Biochemist: The target is a circadian clock KaiB family protein from Alphaproteobacteria, and the binder is a nanobody. Everything here is computed: no design was made or tested, so structures and binding effects alike are predictions. Numbers simply count along each chain as shown, not by an antibody scheme.
Target: MDLVETPSSGAVLRLRLYVARSTPNSVRAEHNLSLILDGLDLGTTPPELEIIDVFSQPRRAITDGIIVTPTLICQAADKRLFLMGDLTDHAQVRRVLMDLMTA
Starting nanobody, the first template: QVQLQESGGGLVQAGGSLRLTCALSERSFSILAMGWFRQPPGKEREFVASLEVSDGETHYTDSVKGRFTISRDNAENTLYLQMNSLKTEDTAVYYCAAILSPRSYAGVGQLYWGQGTQVTVSS

Predicted structure:
Amino acid sequence: MDLVETPSSGAVLRLRLYVARSTPNSVRAEHNLSLILDGLDLGTTPPELEIIDVFSQPRRAITDGIIVTPTLICQAADKRLFLMGDLTDHAQVRRVLMDLMTA
Amino acid sequence: QVQLQESGGGLVQAGGSLRLTCALSERSFSILAMGWFRQPPGKEREFVASLEVSDGETHYTDSVKGRFTISRDNAENTLYLQMNSLKTEDTAVYYCAAILSPRSYAGVGQLYWGQGTQVTVSS
Repeated sequence: MDLVETPSSGAVLRLRLYVARSTPNSVRAEHNLSLILDGLDLGTTPPELEIIDVFSQPRRAITDGIIVTPTLICQAADKRLFLMGDLTDHAQVRRVLMDLMTA
Repeated sequence: QVQLQESGGGLVQAGGSLRLTCALSERSFSILAMGWFRQPPGKEREFVASLEVSDGETHYTDSVKGRFTISRDNAENTLYLQMNSLKTEDTAVYYCAAILSPRSYAGVGQLYWGQGTQVTVSS
């Protein structure tokens, strides 16, 4: 029996949240992002999420062009968008993520 | 086409001052954040200062605190870096960076870099 495994295909949503650990805006951004993702249906492929502390990994922050924290970098395929602040506007963030996935 | 244009660099003696300017050429974008980075000779690019437009918060790397001031002209989409008490270790190419949001997609930013301006501080 010759089984061919086909990997799951589709654009992967990659999220990087840059934070200054323990600051109030960064704590709120982490919390809001968790709630935003809980309310978002992305099908069978969950988003890849990293939370990066700019004090622990300063070279990553410089390479990604982080000017302020918190900043969420949203990437799918060749598109890359920046959302800054504490992500309080859940509806706006969800709209951005859905638009990124459908383009 | 969005362009960030730095100016104001040059040669200055230690202890002197320079004021860098970064102008945005396109008016159909809102500025969400702006900052200055620098690349010293033979070193990697490093953060200098930033300004978040929404709350006016500024941040500086430790080596420039008290000597450099970032500011913005709200009417002209222009960012400034006032550099006082310059030291030879401030010698670098200085880059402006901005997160800009197009009017058609408000609040969604993209990163843009300027071409850089040389600052040389002689002893």

Biochemist: Take S50G + G109K. In the template, S50 in CDR2 packs on the target's I67 and its side chain hydrogen-bonds to that residue's backbone. G109 in CDR3 pairs backbone to backbone with the target's F82. What does the calculation say?

Structural biologist: The design is strongly disfavored, and the template stays. The model gives no dependable placement for G50 or K109, so their contacts can't be read. One plausible cause is the long, charged lysine where there was no side chain, but the pair isn't separated.

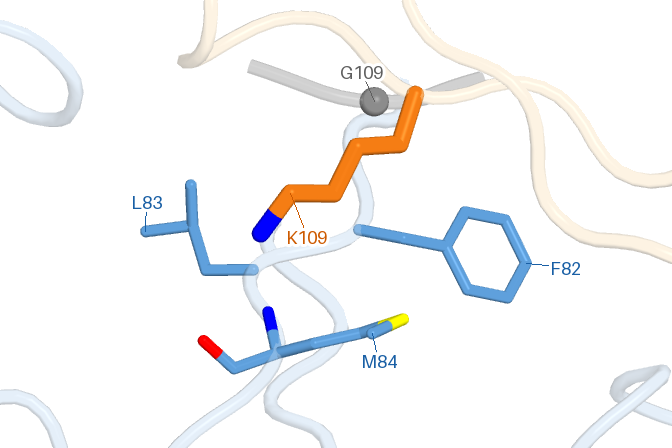
G109K beside the target's F82, L83 and M84, with the old side chain gray, the new one orange and the target's residues blue. Dashes in these pictures mark polar contacts in a single prediction; the discussion ignores those that don't recur across predictions.

Biochemist: Now A33S + E52V. A33 in CDR1 packs on the target's V68 and M84, while E52 in CDR2 only grazes V68 and G85. How does the design fare?

Structural biologist: Computed binding goes down sharply, so the template is unchanged. Again the modelled interface is too uncertain to list new contacts. Serine puts a polar group where alanine met hydrophobic side chains, which may hurt, though E52V could share the blame.

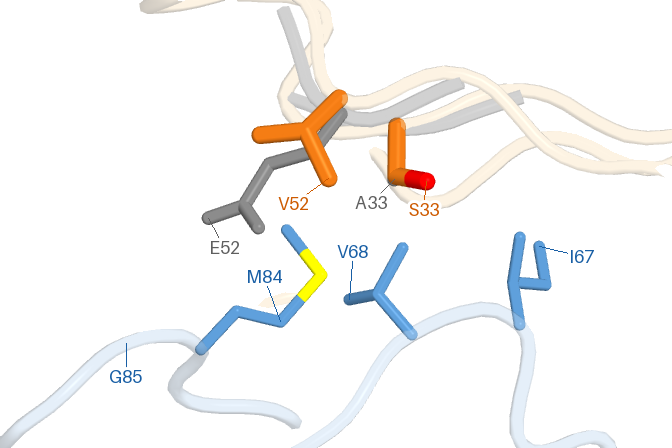
A33S and E52V laid onto the earlier design's pose, near the target's I67, V68, M84 and G85.

Biochemist: The design L32V + V108W changes two hydrophobic residues. L32 in CDR1 packs on the target's M84. V108 in CDR3 sits against L81 and L83 on the target's strands and V96 on a helix. What happens?

Structural biologist: It is disfavored, and the template is kept. No reliable contacts emerge for V32 or W108. Tryptophan is far larger than valine and may not fit between strand and helix, but the trimmed L32 could also matter.

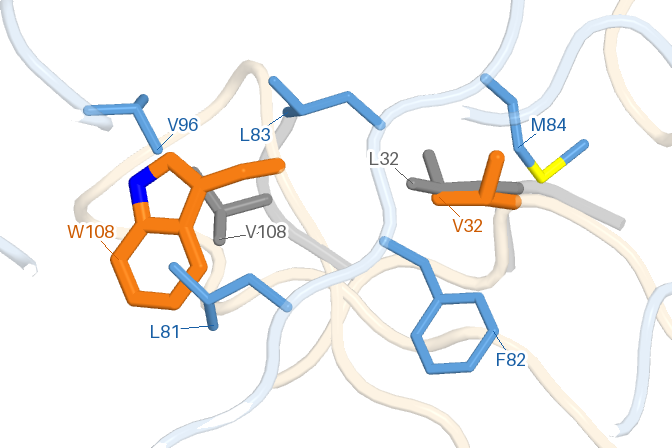
V108W and L32V with the target's L81, F82, L83, M84 and V96.

Biochemist: Consider G107N + Q110Y, both in CDR3. G107 lies close to the target's F82, L83 and Q92 without firm contact, and Q110 does the same with R80, L81 and F82. Is the exchange favored?

Structural biologist: Strongly favored: this design becomes the template. N107 pairs backbone to backbone with the target's M84, and its side chain hydrogen-bonds to M84's backbone and to Q92. Y110 packs on R80 and L81. Elsewhere, the binder's R45 gains packing on I62 and W113 on G65, while A106 loses its backbone hydrogen bond to Q92. The likely gain is a polar side chain that glycine lacks plus a broad aromatic ring, with the shares unknown.

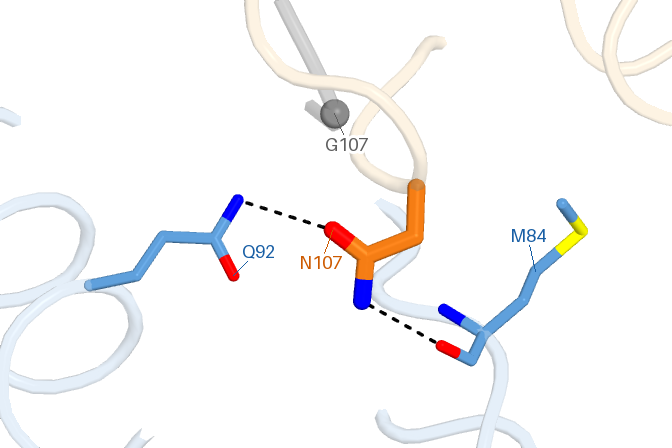
G107N with the target's M84 and Q92.

Biochemist: On that template, P102I + S104G alters the CDR3 loop. Neither P102 nor S104 has a steady contact with the target. What does the calculation make of it?

Structural biologist: Computed binding goes up, and the design becomes the template. I102 comes only lightly near the target's L81, and G104 still has no steady contact. Y105 adds packing on Q92, and A106 regains its backbone hydrogen bond there. Against that, N107 loses both side-chain hydrogen bonds, keeping its backbone pairing with M84. These mixed contacts don't clearly explain the gain.

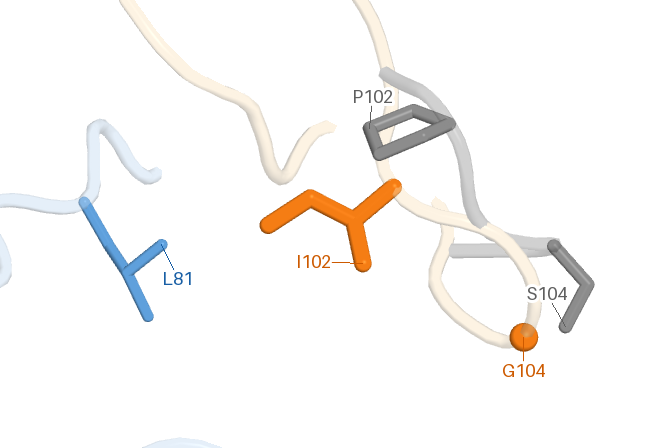
P102I and S104G with the target's L81.

Biochemist: Next, V108A + L111F. In the current template V108 packs on the target's L83 and V96, and L111 packs on G65 and F82. Does the design improve on it?

Structural biologist: No, it is disfavored, and the template stands. A108 retains only slight contact with L81, F82 and L83. F111 keeps G65 and F82 and adds I67, while A106 drops its hydrogen bond to Q92. Alanine probably leaves too little side chain to fill valine's place, though F111 may contribute to the loss.

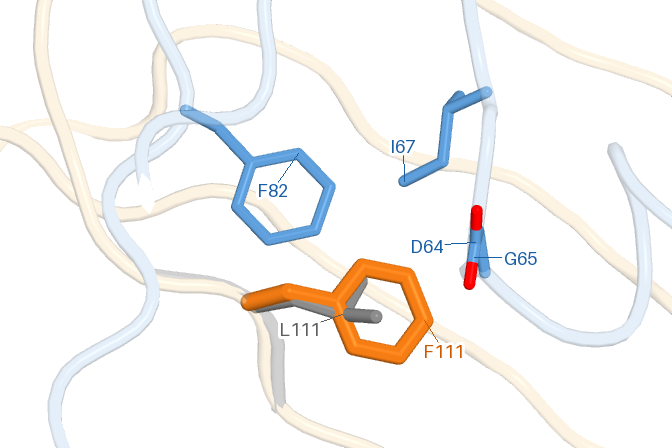
L111F with the target's D64, G65, I67 and F82.

Biochemist: The design M34W + I102F + L111W introduces three aromatic residues. M34 in CDR1 lies lightly against the target's I67, I102 is near L81, and L111 packs on G65 and F82. What is the verdict?

Structural biologist: Strongly disfavored, with no change of template. The prediction can't place any of the three new side chains with confidence. Added bulk at an already packed surface is a reasonable suspect, but nothing shows which substitution does the damage.

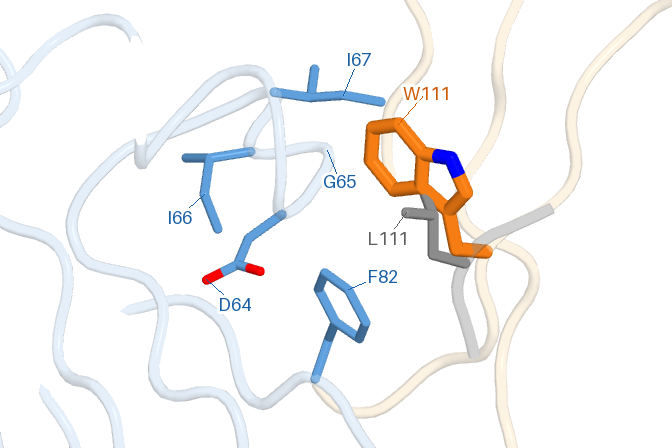
L111W with the target's D64, G65, I66, I67 and F82.

Biochemist: What about A33N + Y105W + Y110R? A33 packs on the target's V68 and M84. Y105 packs on Q92 and V96 and hydrogen-bonds to D99. Y110 packs on R80 and L81.

Structural biologist: Computed binding goes down by a large margin, and the template holds. N33 now packs on I67 instead, W105 keeps only V96, and R110 keeps only L81. S50 loses its packing and hydrogen bond at I67, and A106 its bond to Q92. F37 gains packing on G65 and N107 recovers its side-chain hydrogen bonds, yet the design still loses. Placing R110 near the target's R80 brings like charges together, a likely penalty among several possible ones.

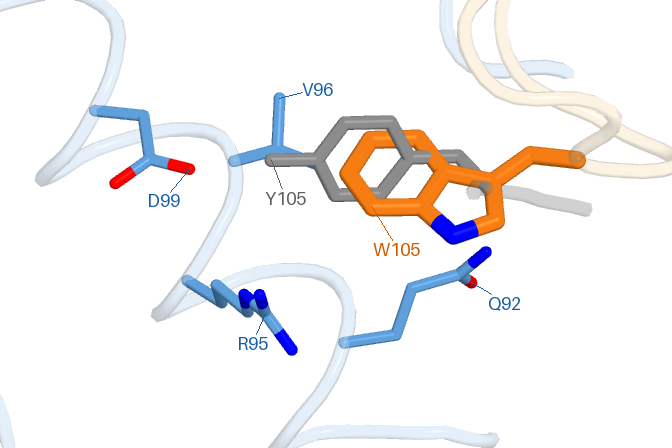
Y105W with the target's Q92, R95, V96 and D99.

Biochemist: In Y110L + L111F, neighboring CDR3 residues change. Y110 packs on the target's R80 and L81, L111 on G65 and F82. Which way does the calculation go?

Structural biologist: It disfavors the design, so the template remains. L110 makes only light contact with R80, L81 and F82, whereas F111 holds its old partners and adds I67. The loss of tyrosine's broad ring may outweigh that extra packing, but F111 itself can't be cleared.

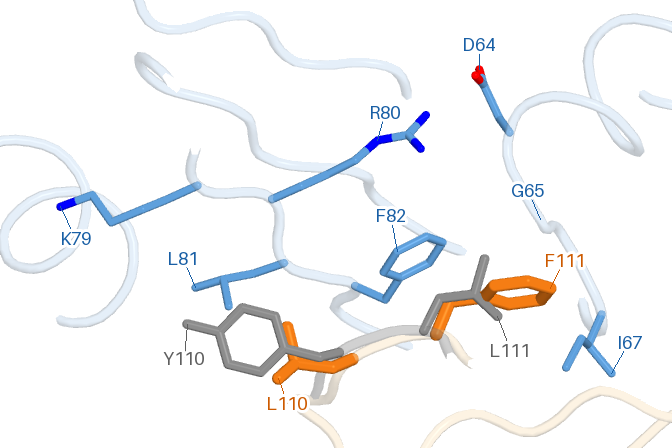
L111F and Y110L with the target's D64, G65, I67, K79, R80, L81 and F82.

Biochemist: Consider G35D + I99L. G35 in CDR1 sits lightly by the target's I67. I99 in CDR3 packs on I67, F82 and M84. How does this pair score against the template?

Structural biologist: It is strongly disfavored, and the template carries on. Neither new residue has a trustworthy modelled position. Aspartate brings a negative charge to a hydrophobic neighborhood, a probable problem, while leucine is a milder change whose effect isn't isolated.

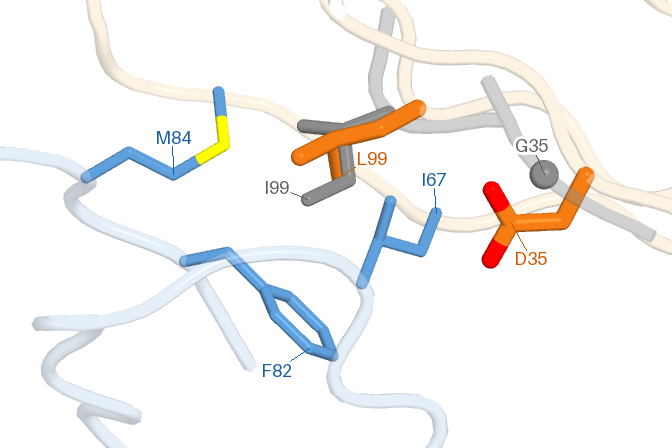
I99L and G35D with the target's I67, F82 and M84.

Biochemist: S50G + E52P changes CDR2 alone. S50 packs on the target's I67 and hydrogen-bonds to its backbone through the side chain. E52, in this template, packs on V68 and M84. What changes?

Structural biologist: Computed binding is essentially level, and the template is retained. G50 merely skims I67, and P52 keeps V68 but not M84. A33 also loses M84, while framework residues F37 and F47 gain packing on G65 and I67 respectively. That new hydrophobic packing may offset the lost serine hydrogen bond.

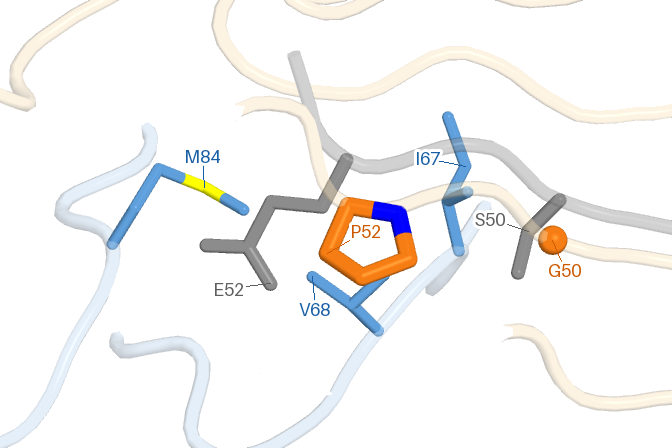
S50G and E52P with the target's I67, V68 and M84.

Biochemist: Now A97Y + L111V, both in CDR3. A97 packs on the target's I67, and L111 on G65 and F82. Does the calculation accept them?

Structural biologist: It strongly disfavors them, leaving the template in place. The new contacts can't be assigned with any confidence. Tyrosine is much bigger than alanine and may not fit against I67, though the shorter V111 could also cost something.

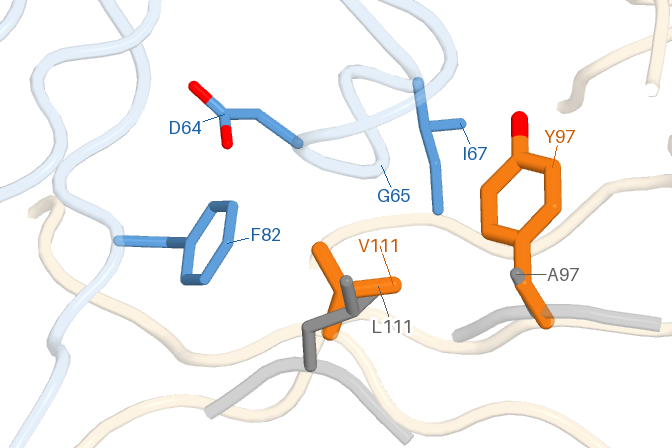
L111V and A97Y laid onto the earlier design's pose, near the target's D64, G65, I67 and F82.

Biochemist: The design S50P + G104Y revisits CDR2 and the CDR3 loop. S50 has its packing and hydrogen bond at the target's I67; G104 has no steady contact. What is the result?

Structural biologist: No real difference in computed binding, so the template is not replaced. P50 stays only loosely near I67, and Y104 finds no steady partner. F37 gains G65, F47 gains I62 and L51 gains the target's F55. In exchange, A33 loses M84, I99 loses I67 and A106 loses its hydrogen bond to Q92. Gains and losses may roughly cancel.

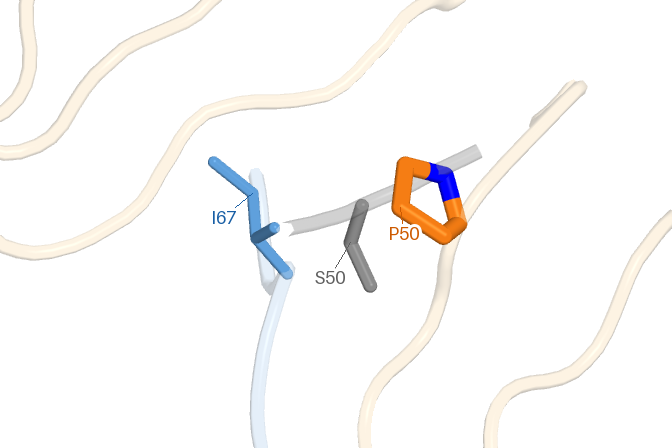
S50P with the target's I67.

Biochemist: I31T + L100V + S101A changes one CDR1 residue and two in CDR3. None of the three old side chains has a steady contact with the target. Does the calculation register anything?

Structural biologist: Yes, the design is favored and becomes the template. T31, V100 and A101 don't steadily touch the target either, and no other contact is seen to change. The contacts therefore leave the gain unexplained, and it can't be assigned to any one substitution.

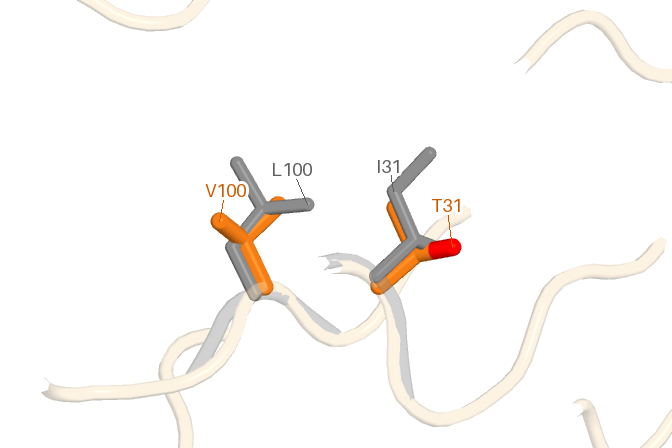
I31T and L100V, with no target residue close enough to be drawn.

Biochemist: On this template, L32S + S50K alters CDR1 and CDR2. L32 packs on the target's M84, and S50 packs on I67 while its side chain hydrogen-bonds to I67's backbone. Where does computed binding go?

Structural biologist: Down, so the template is unchanged. S32 still packs on M84, and K50 keeps both the packing and the hydrogen bond at I67. E52 trades M84 for V68, and N107 gains a side-chain hydrogen bond to M84's backbone. But A33 loses M84, and Y105 loses its hydrogen bond to D99. Serine is smaller and more polar than leucine, so it probably covers M84 less well; K50's share is unknown.

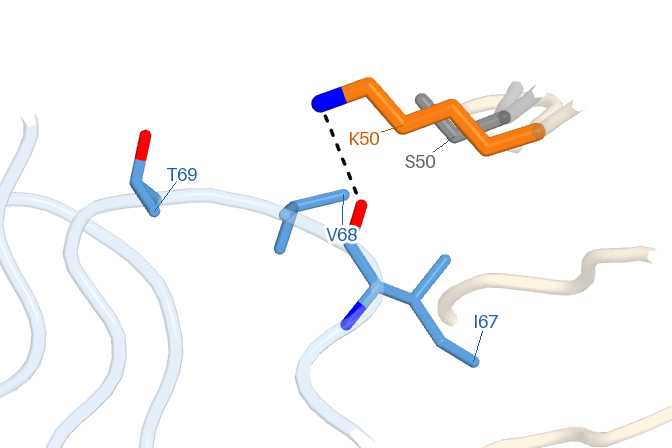
S50K with the target's I67, V68 and T69.

Biochemist: And E52W + A98F + G109M? E52 packs on the target's M84, A98 in CDR3 lies lightly near I67, and G109 pairs backbone to backbone with F82.

Structural biologist: The design is strongly disfavored, and the template stays. None of the new residues gets a dependable position. All three side chains are larger than the ones they replace, so crowding is a fair inference, without saying where it bites.

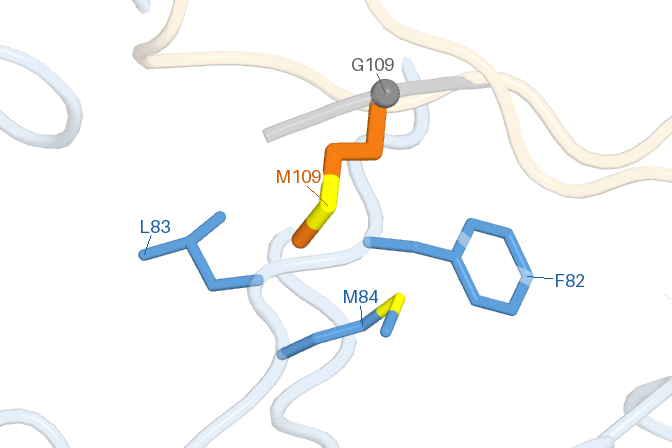
G109M laid onto the earlier design's pose, near the target's F82, L83 and M84.

Biochemist: Which design finishes ahead, and what does it carry?

Structural biologist: The one that gained I31T + L100V + S101A, on top of G107N + Q110Y and P102I + S104G. The calculation strongly favors it over the starting nanobody, and its modelled interface is confident.
Final nanobody: QVQLQESGGGLVQAGGSLRLTCALSERSFSTLAMGWFRQPPGKEREFVASLEVSDGETHYTDSVKGRFTISRDNAENTLYLQMNSLKTEDTAVYYCAAIVAIRGYANVGYLYWGQGTQVTVSS

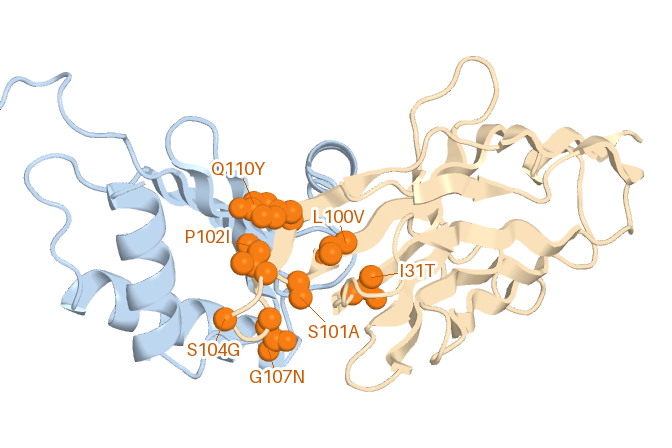
The whole final complex, with the target pale blue, the binder pale orange and the side chains that differ from the start shown as orange spheres.

Biochemist: So what does this target want from a binder?

Structural biologist: The predictions favor a hydrophobic core fitted to the target's I67, L81, F82, L83, M84 and V96. The binder's L32, A33, A97, I99, V108 and L111 supply it. Small residues suit 33 and 97: serine and asparagine at 33, and tyrosine at 97, appear only in disfavored designs. At 108, both smaller alanine and larger tryptophan do, so valine's size looks right. L111 is best kept, since valine, phenylalanine and tryptophan all sit in losing designs, even where phenylalanine adds contact. All these changes came in combinations, so each lesson is provisional.

Biochemist: And the polar and aromatic positions?

Structural biologist: Y105 is worth keeping for its packing on Q92, R95 and V96 and its hydrogen bond to D99. Y110 suits R80 and L81; leucine and arginine there accompany losses. N107 pairs with M84's backbone, and G109 with F82's; lysine or methionine at 109 comes with large losses. E44 forms a salt bridge with the target's R59 and was never varied, so it is a sensible residue to leave alone. CDR2 looks more tolerant: glycine or proline at 50, and proline at 52, occur in designs level with the template. The predictions advise against extra bulk or charge in the packed center. They also suggest that loop residues away from the target can matter, for reasons the contacts don't reveal.